Edits to a minibinder against a bacterial peptidyl-prolyl isomerase

The surface covered by the binder lay on a bacterial peptidyl-prolyl cis-trans isomerase, where a helical stretch bearing aromatic and amide side chains runs beside a glycine-rich loop. The binder, 63 residues long, met this patch with its first helix and the loop that follows. Every structure and binding effect described here was computed, and none was measured.

Target sequence: MAIDPSKHYTATIVTDKGEITLQLFADKAPQTVNNFVFLARQGFYDGVTFHRVIRGFMAQTGDPTGTGAGGPGYTFADEFSPDLKHDGPGVVSMANSGPNTNGSQFFITYAAQPHLDGVHTVFGKVTAGMDVLEKLTPRDPQQNPNAPPGDRIRTIRITEE

Starting binder: SLKAALERALEILDTDIKMYELAKEEGMPVSFPGPPGFTDDEQYEIAKEKRRLVKAALEELSQ

Predicted starting complex, target first:
């Protein structure tokens, strides 16, 4: 593993609009957090955009192609926890295309999305920078497939404590 | 163009194969996606064969 699940992991998503700080739940979703940290440390998310940003719903990123169909070339299993729900803004959760299809794409909620509980793996929460998340340019590829690229992640810094 | 499409396909295949190999090397419990009825090892070998065929096609277009 790239992580020690007994330690505390923080991620800082650096964008041109500011930083978004996440606490990662390595104890409850160890494989998911391990994958996220592994990809971040490889620079996989550098230059990746927020390709789908829907106000009142969520901001989605982590696809290096920017199309919504991309990933890291592999998938891994869901890690659901009864303690971790889409119960408010700032929940960090994995995008997928059905059971056990987690790759690299993730989203951050703008509001509670309880219908996603038990369908998407929650693995973190925003601890700072919700104001930055709210500044992201709305982008709905289904409504406008020719929209310019979304806001870019410069990098994701990982802090281990 | 056909050449550009093949270059894009090669880039995607090469990236997918490299990231899967790195993840496996780290001991991560990952799967190589593909059609049902094949194992992860078989899907991985199919991806490598596709990469070889795309490279061969690009070489033919350069002649």
């Amino acid at each position: 593993m790239a992580i020690d699940p007994s330690k505390h992991y923080t991620a800082t998503i650096v964008t041109d609009k500011g930083e978004i700080t996440l606490q990662l739940f390595a104890d409850k979703a160890p494989q998911t957090v391990n994958n996220f940290v592994f990809l971040a440390r490889q620079g996989f998310y550098d230059g990746v955009t927020f390709h789908r940003v829907i106000r009142g719903f969520m901001a989605q990123t982590g696809d290096p192609t920017g199309t919504g169909a991309g990933g890291p070339g592999y998938t891994f299993a869901d890690e659901f926890s009864p303690d971790l729900k889409h119960d408010g803004p700032g929940v960090v959760s994995m995008a997928n295309s059905g059971p056990n299809t987690n790759g690299s794409q993730f989203f951050i909620t703008y509001a509670a999305q309880p219908h996603l509980d038990g369908v998407h793996t929650v693995f973190g929460k925003v601890t700072a920078g919700m104001d930055v998340l709210e500044k992201l340019t709305p982008r709905d590829p289904q409504q406008n497939p020719n929209a310019p690229p979304g806001d870019r992640i410069r990098t994701i810094r990982i802090t281990e404590e | 163009s056909l050449k550009a499409a093949l270059e894009r396909a090669l880039e995607i295949l090469d990236t997918d194969i490299k990231m899967y190999e790195l993840a496996k090397e780290e001991g991560m419990p990952v799967s190589f996606p593909g059609p049902p009825g094949f194992t992860d090892d078989e899907q991985y070998e199919i991806a490598k064969e596709k990469r070889r065929l795309v490279k061969a096609a690009l070489e033919e277009l350069s002649q």

In the starting model, binder helix residues M19, L22, A23 and E26 gathered around the target's F38. From the binder's loop, M28 lay against target N35 and F38, P29 against Q31, and V30 and P33 against Y74, while S31 formed a backbone hydrogen bond with target T75. Each mutant carried a single edit to the binder and was compared with the current lead, which at first was the starting design.

The first mutant was D16Q, in the binder's first helix, where the aspartate rested against target G73. From what the model said, D16Q likely enhanced binding, and it became the current lead. The glutamine hydrogen-bonded to the backbone of target G71 and lay along P72 and G73. Elsewhere, binder I12 picked up target T65, and binder P33 picked up T75. Glycine-rich loops leave their backbone accessible, and glutamine, longer than aspartate and able to donate a hydrogen bond, probably suited that exposed backbone better.

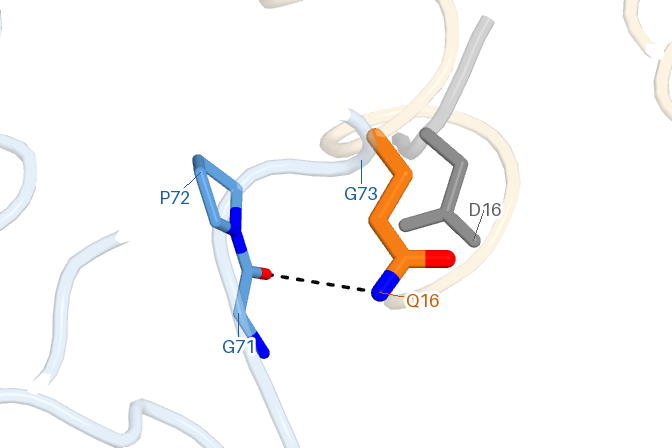
D16Q beside target G71, P72 and G73, with the old side chain in gray, the new one in orange and the target's residues in blue. Dashes in these pictures mark polar contacts in a single prediction; the text counts only contacts that most of the models share.

Next came I12F, a turn earlier on the same helix, where the isoleucine had just come into contact with target T65. With I12F swapped in, the design ended up a weaker binder in the prediction, and the edit was dropped. The phenylalanine found no lasting contact. Binder Q16 traded its hydrogen bond to target G71 for one to the G73 backbone and let go of P72, and binder P33 lost T75. The larger ring may have fitted poorly beside T65 and shifted the helix along the target's loop.

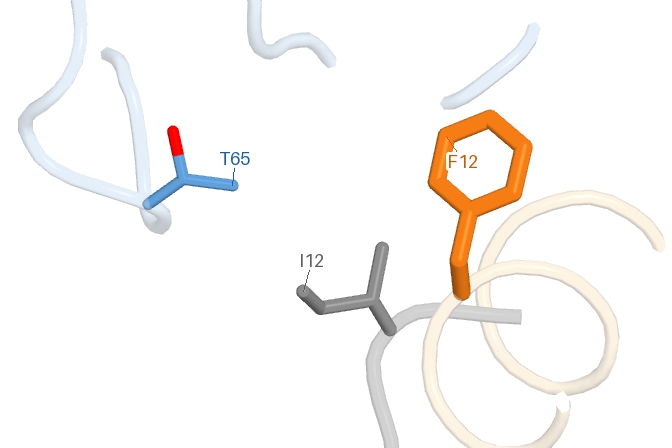
I12F shown with target T65.

K3R changed a lysine near the start of the binder that had no persistent contact with the target. In silico, K3R was not expected to alter affinity, so the current lead stayed. The arginine made no lasting contact either. Exchanging one positive side chain for another away from the interface presumably gave the target nothing new to respond to.

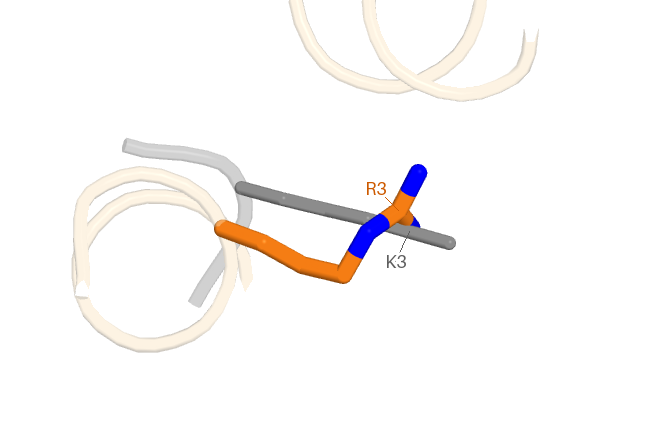
K3R, with no target residue near enough to be drawn.

M19A shortened a methionine in the binder's helix that, in the current lead, lay against target Q42 and F44. The predicted call on M19A was much worse, and it was discarded. The model could no longer place the binder with confidence, so there were no new contacts to read. Methionine's long, flexible, nonpolar side chain adapts well to an aromatic ring, and cutting it back to a methyl group probably left a gap at an important anchor.

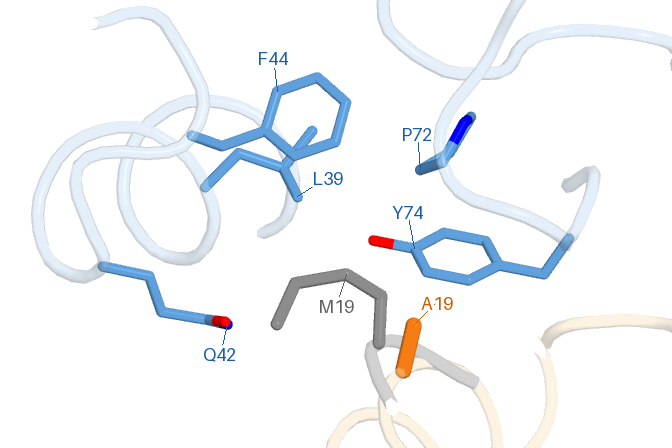
M19A among target L39, Q42, F44, P72 and Y74.

E26A altered a glutamate late in the binder's helix, which leaned on target F38. The model suggested that E26A likely diminished binding, and it was not kept. The alanine had no consistent contact with the target. Although glutamate is charged at its tip, its methylene groups can cover part of a ring, and alanine was probably too short to do the same.

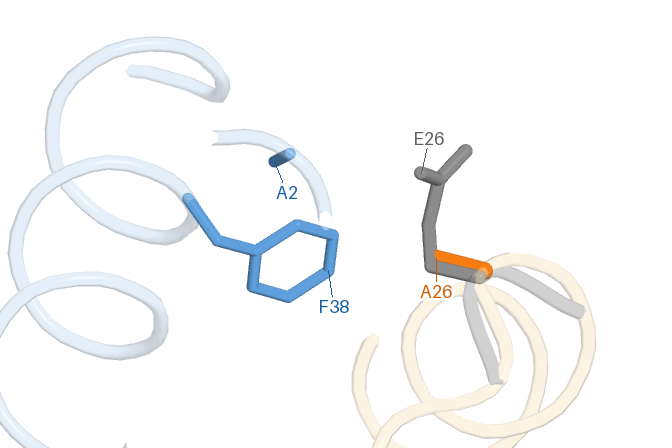
E26A near target A2 and F38.

M28Q moved to the binder's loop, where the methionine sat against target N35 and F38. Swapping in M28Q gave a far weaker binder by the model's estimate, and the current lead was retained. No reliable bound arrangement emerged. Glutamine is close to methionine in length, so the likely problem was polarity: an amide pressed against F38 would give up its hydrogen bonds to water, perhaps without finding replacements.

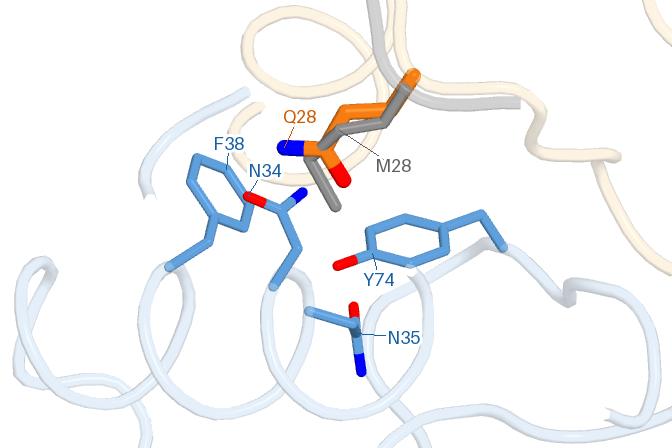
M28Q among target N34, N35, F38 and Y74.

S31Y replaced the binder loop serine whose backbone was hydrogen-bonded to the backbone of target T75. In silico, S31Y appeared to leave affinity about where it was, and it was not adopted. The tyrosine kept the same backbone bond, although binder P33 lost touch with T75. Because the link ran through the main chain, the identity of the side chain probably mattered little.

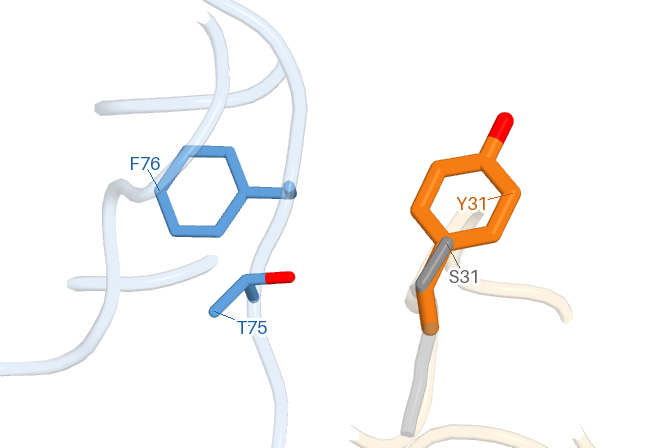
S31Y next to target T75 and F76.

E26F returned to the binder glutamate that leaned on target F38. The model's call on E26F was worse, and it was set aside. The phenylalanine touched F38 and also reached target A2, so the contacts alone did not explain the decline. Read together with the alanine mutant, the result suggested a limited range of useful sizes here, with a rigid ring perhaps too bulky to sit comfortably.

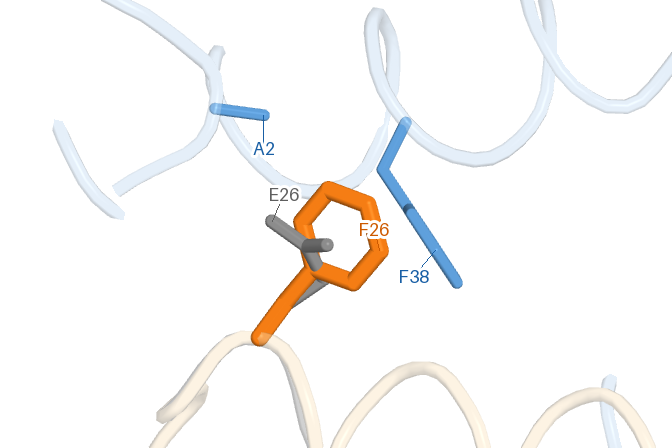
E26F with target A2 and F38.

Y20E changed a tyrosine in the binder's helix that only grazed target P72, G73 and Y74. Going by the model, Y20E likely diminished binding by a large margin, and it was rejected. The glutamate held no lasting contact, and binder F32 came to rest on target Y74. The loss was greater than such light contacts would suggest. The tyrosine may have supported the binder's own helix and loop, or a negative charge may have been unwelcome near the target's backbone carbonyls.

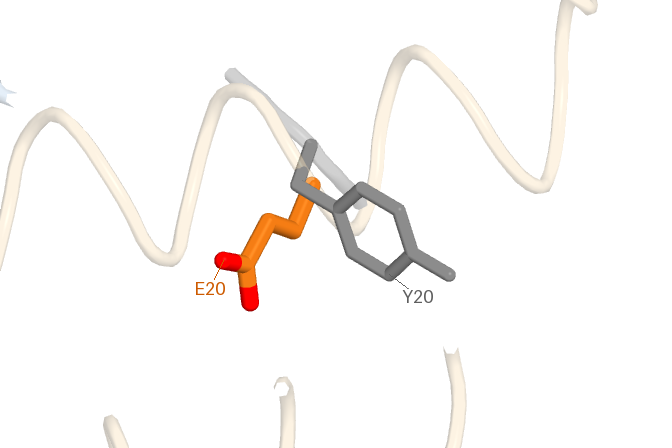
Y20E, with the old binder laid onto the new pose and no target residue near enough to be drawn.

T15G removed the side chain of a binder helix threonine that touched target F44. With T15G swapped in, the design was predicted to bind much like the current lead, which remained in place. The glycine made no persistent contact, binder M19 gained target L39, and binder P33 lost T75. The threonine's contact with F44 seemed dispensable, though the adjustment by M19 may have offset its loss.

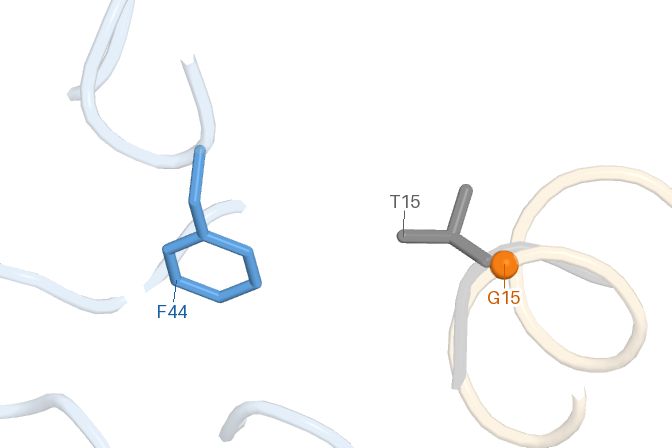
T15G beside target F44.

P33K replaced a proline in the binder's loop that lay against target Y74 and T75. In silico, P33K was expected to raise affinity substantially, and it joined D16Q in the current lead. The lysine kept both contacts and added a backbone-to-backbone hydrogen bond with target G73. Proline has no backbone NH to donate and restricts the shape of the chain, so replacing it probably let the binder's loop pair more fully with the target's. No other residue was tried here, which left open whether lysine's charge contributed.

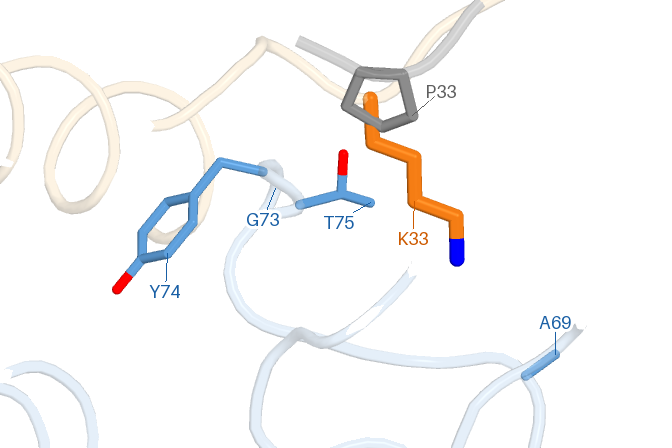
P33K alongside target A69, G73, Y74 and T75.

T15S, made on this new lead, trimmed a methyl group from the binder threonine touching target F44. The computed call on T15S was no difference, and it was not carried forward. The serine only brushed F44. This agreed with the glycine mutant and suggested that position 15 contributed little through its side chain.

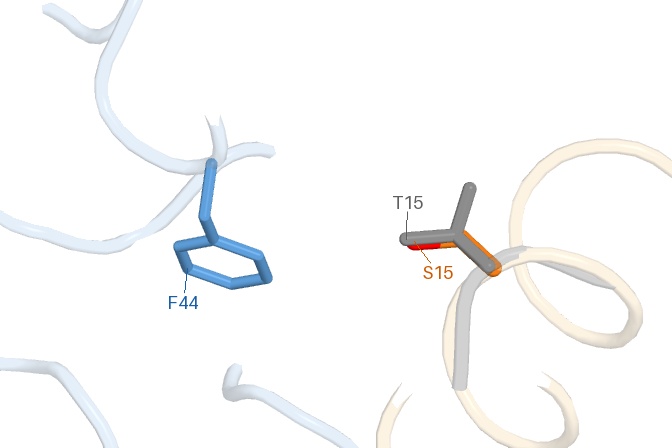
T15S beside target F44.

R8Y changed an arginine early in the binder's helix that, in the current lead, hydrogen-bonded to the backbone of target P64. From the model's account, R8Y likely had no real effect on binding, and the arginine stayed. The tyrosine gave up the hydrogen bond and made only glancing contact with target T65. A bond at the rim of an interface competes with water, which may be why losing it cost so little.

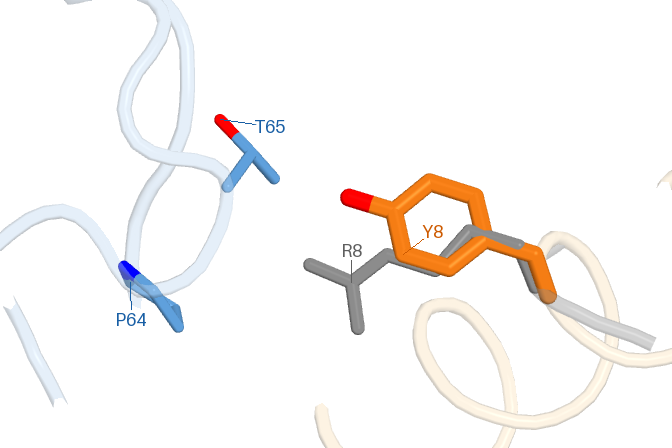
R8Y near target P64 and T65.

R8Q put a shorter, neutral side chain in place of the same binder arginine and its bond to target P64. Swapping in R8Q left predicted binding on a par with the current lead, so the edit was not taken up. The glutamine had no regular contact with the target at all. With both replacements tolerated, neither the charge nor the hydrogen bond at position 8 appeared to be needed.

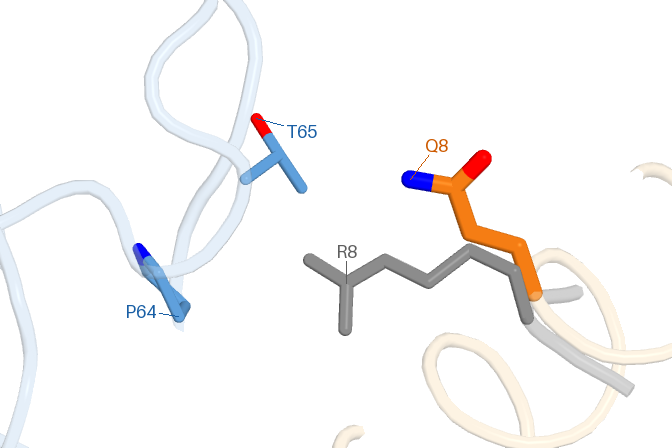
R8Q near target P64 and T65.

E26L was another edit to the binder glutamate lying on target F38. In silico, E26L was not expected to shift affinity, and the current lead was unchanged. The leucine kept the contact with F38, and binder M19 now reached that ring as well. A medium-sized nonpolar side chain apparently stood in for the glutamate's methylene groups, which implied that the charge was not essential.

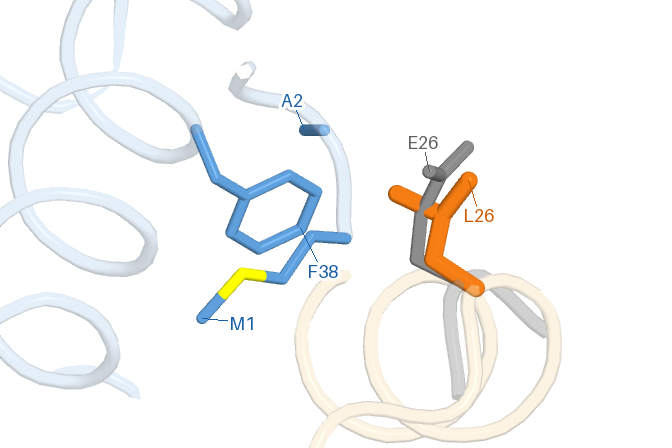
E26L with target M1, A2 and F38.

A23L enlarged an alanine in the binder's helix that nestled against target F38 and Y74. The predicted call on A23L was far worse, and it was abandoned. The model found no dependable placement for the binder. The space by the two rings probably had room for a methyl group and little more, so that leucine would have held the helix off the surface.

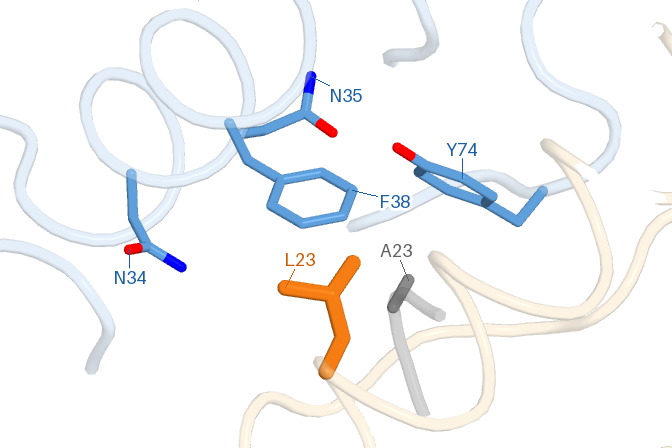
A23L among target N34, N35, F38 and Y74.

A23G instead removed the methyl group that the same binder alanine set against target F38 and Y74. According to the model, A23G likely diminished binding severely, and the alanine was kept. Again the bound arrangement was too uncertain to interpret. Glycine would leave the small space unfilled and also tends to destabilize a helix. Together with the leucine result, this pointed to a close fit for alanine.

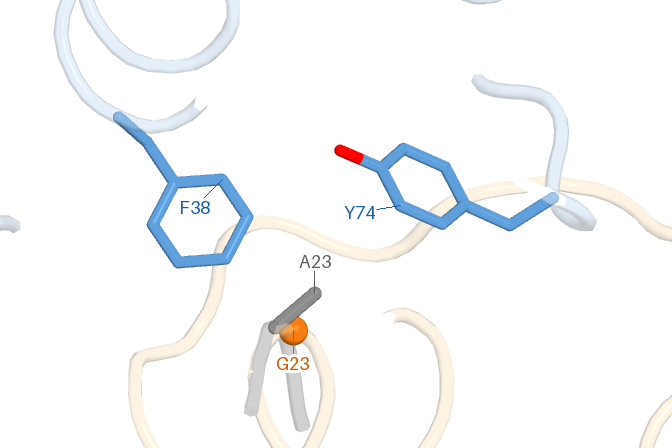
A23G laid onto the earlier design's pose, with target F38 and Y74.

E26V placed a short, branched side chain at the binder glutamate that rested on target F38. With E26V swapped in, the design was modelled as binding about as well as the current lead, and the edit was left out. The valine only skimmed target M1 and F38, while binder L22 gained target Q42, perhaps in compensation. Position 26 thus seemed to prefer medium size, although alanine and phenylalanine had been tested before P33K was added, and leucine and valine afterwards.

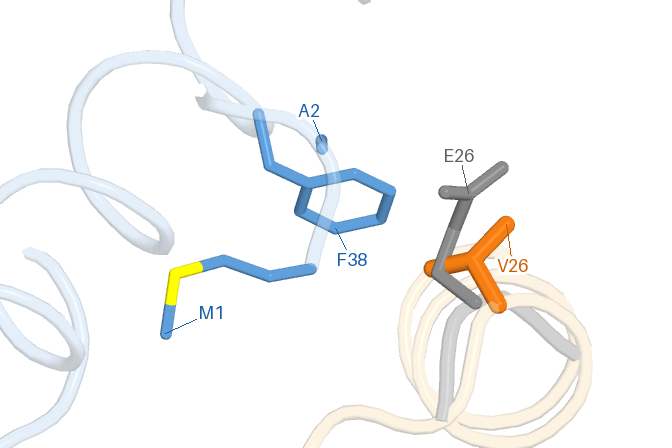
E26V with target M1, A2 and F38.

The best design overall was D16Q+P33K. It was predicted to bind far better than the starting design, and its interface was modelled with confidence.

Final binder: SLKAALERALEILDTQIKMYELAKEEGMPVSFKGPPGFTDDEQYEIAKEKRRLVKAALEELSQ

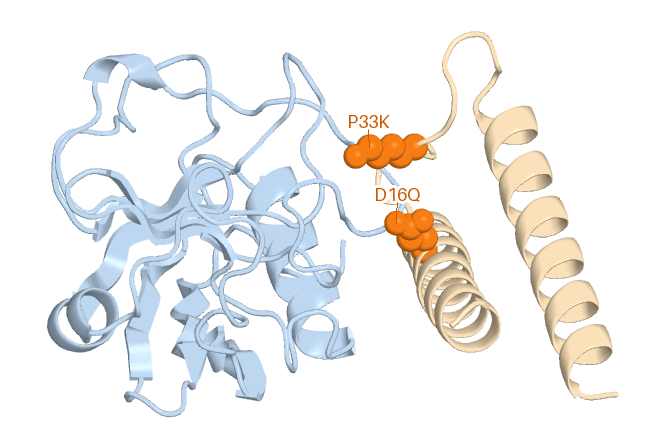
The whole final complex, with the target in pale blue, the binder in pale orange and the side chains changed by D16Q+P33K as orange spheres.

For this target, the predictions favored a closely fitted, largely nonpolar surface over its aromatic residues F38, F44 and Y74. On the binder, that meant long nonpolar methionines at 19 and 28, alanine at 23 against target F38 and Y74, tyrosine retained at 20, and a medium-sized side chain such as glutamate, leucine or valine at 26. Along the target's loop from G71 to T75, they favored hydrogen bonds to the backbone, supplied by glutamine at binder position 16 and by the main chain at 31 and 33, with lysine preferred to proline at 33. Binder positions 3, 8, 15 and 31 tolerated the replacements tried but gained nothing from them. The predictions argued most strongly against shrinking M19, making M28 polar, putting glutamate at 20, and making A23 either larger or smaller, and less strongly against phenylalanine at 12 or 26 and alanine at 26.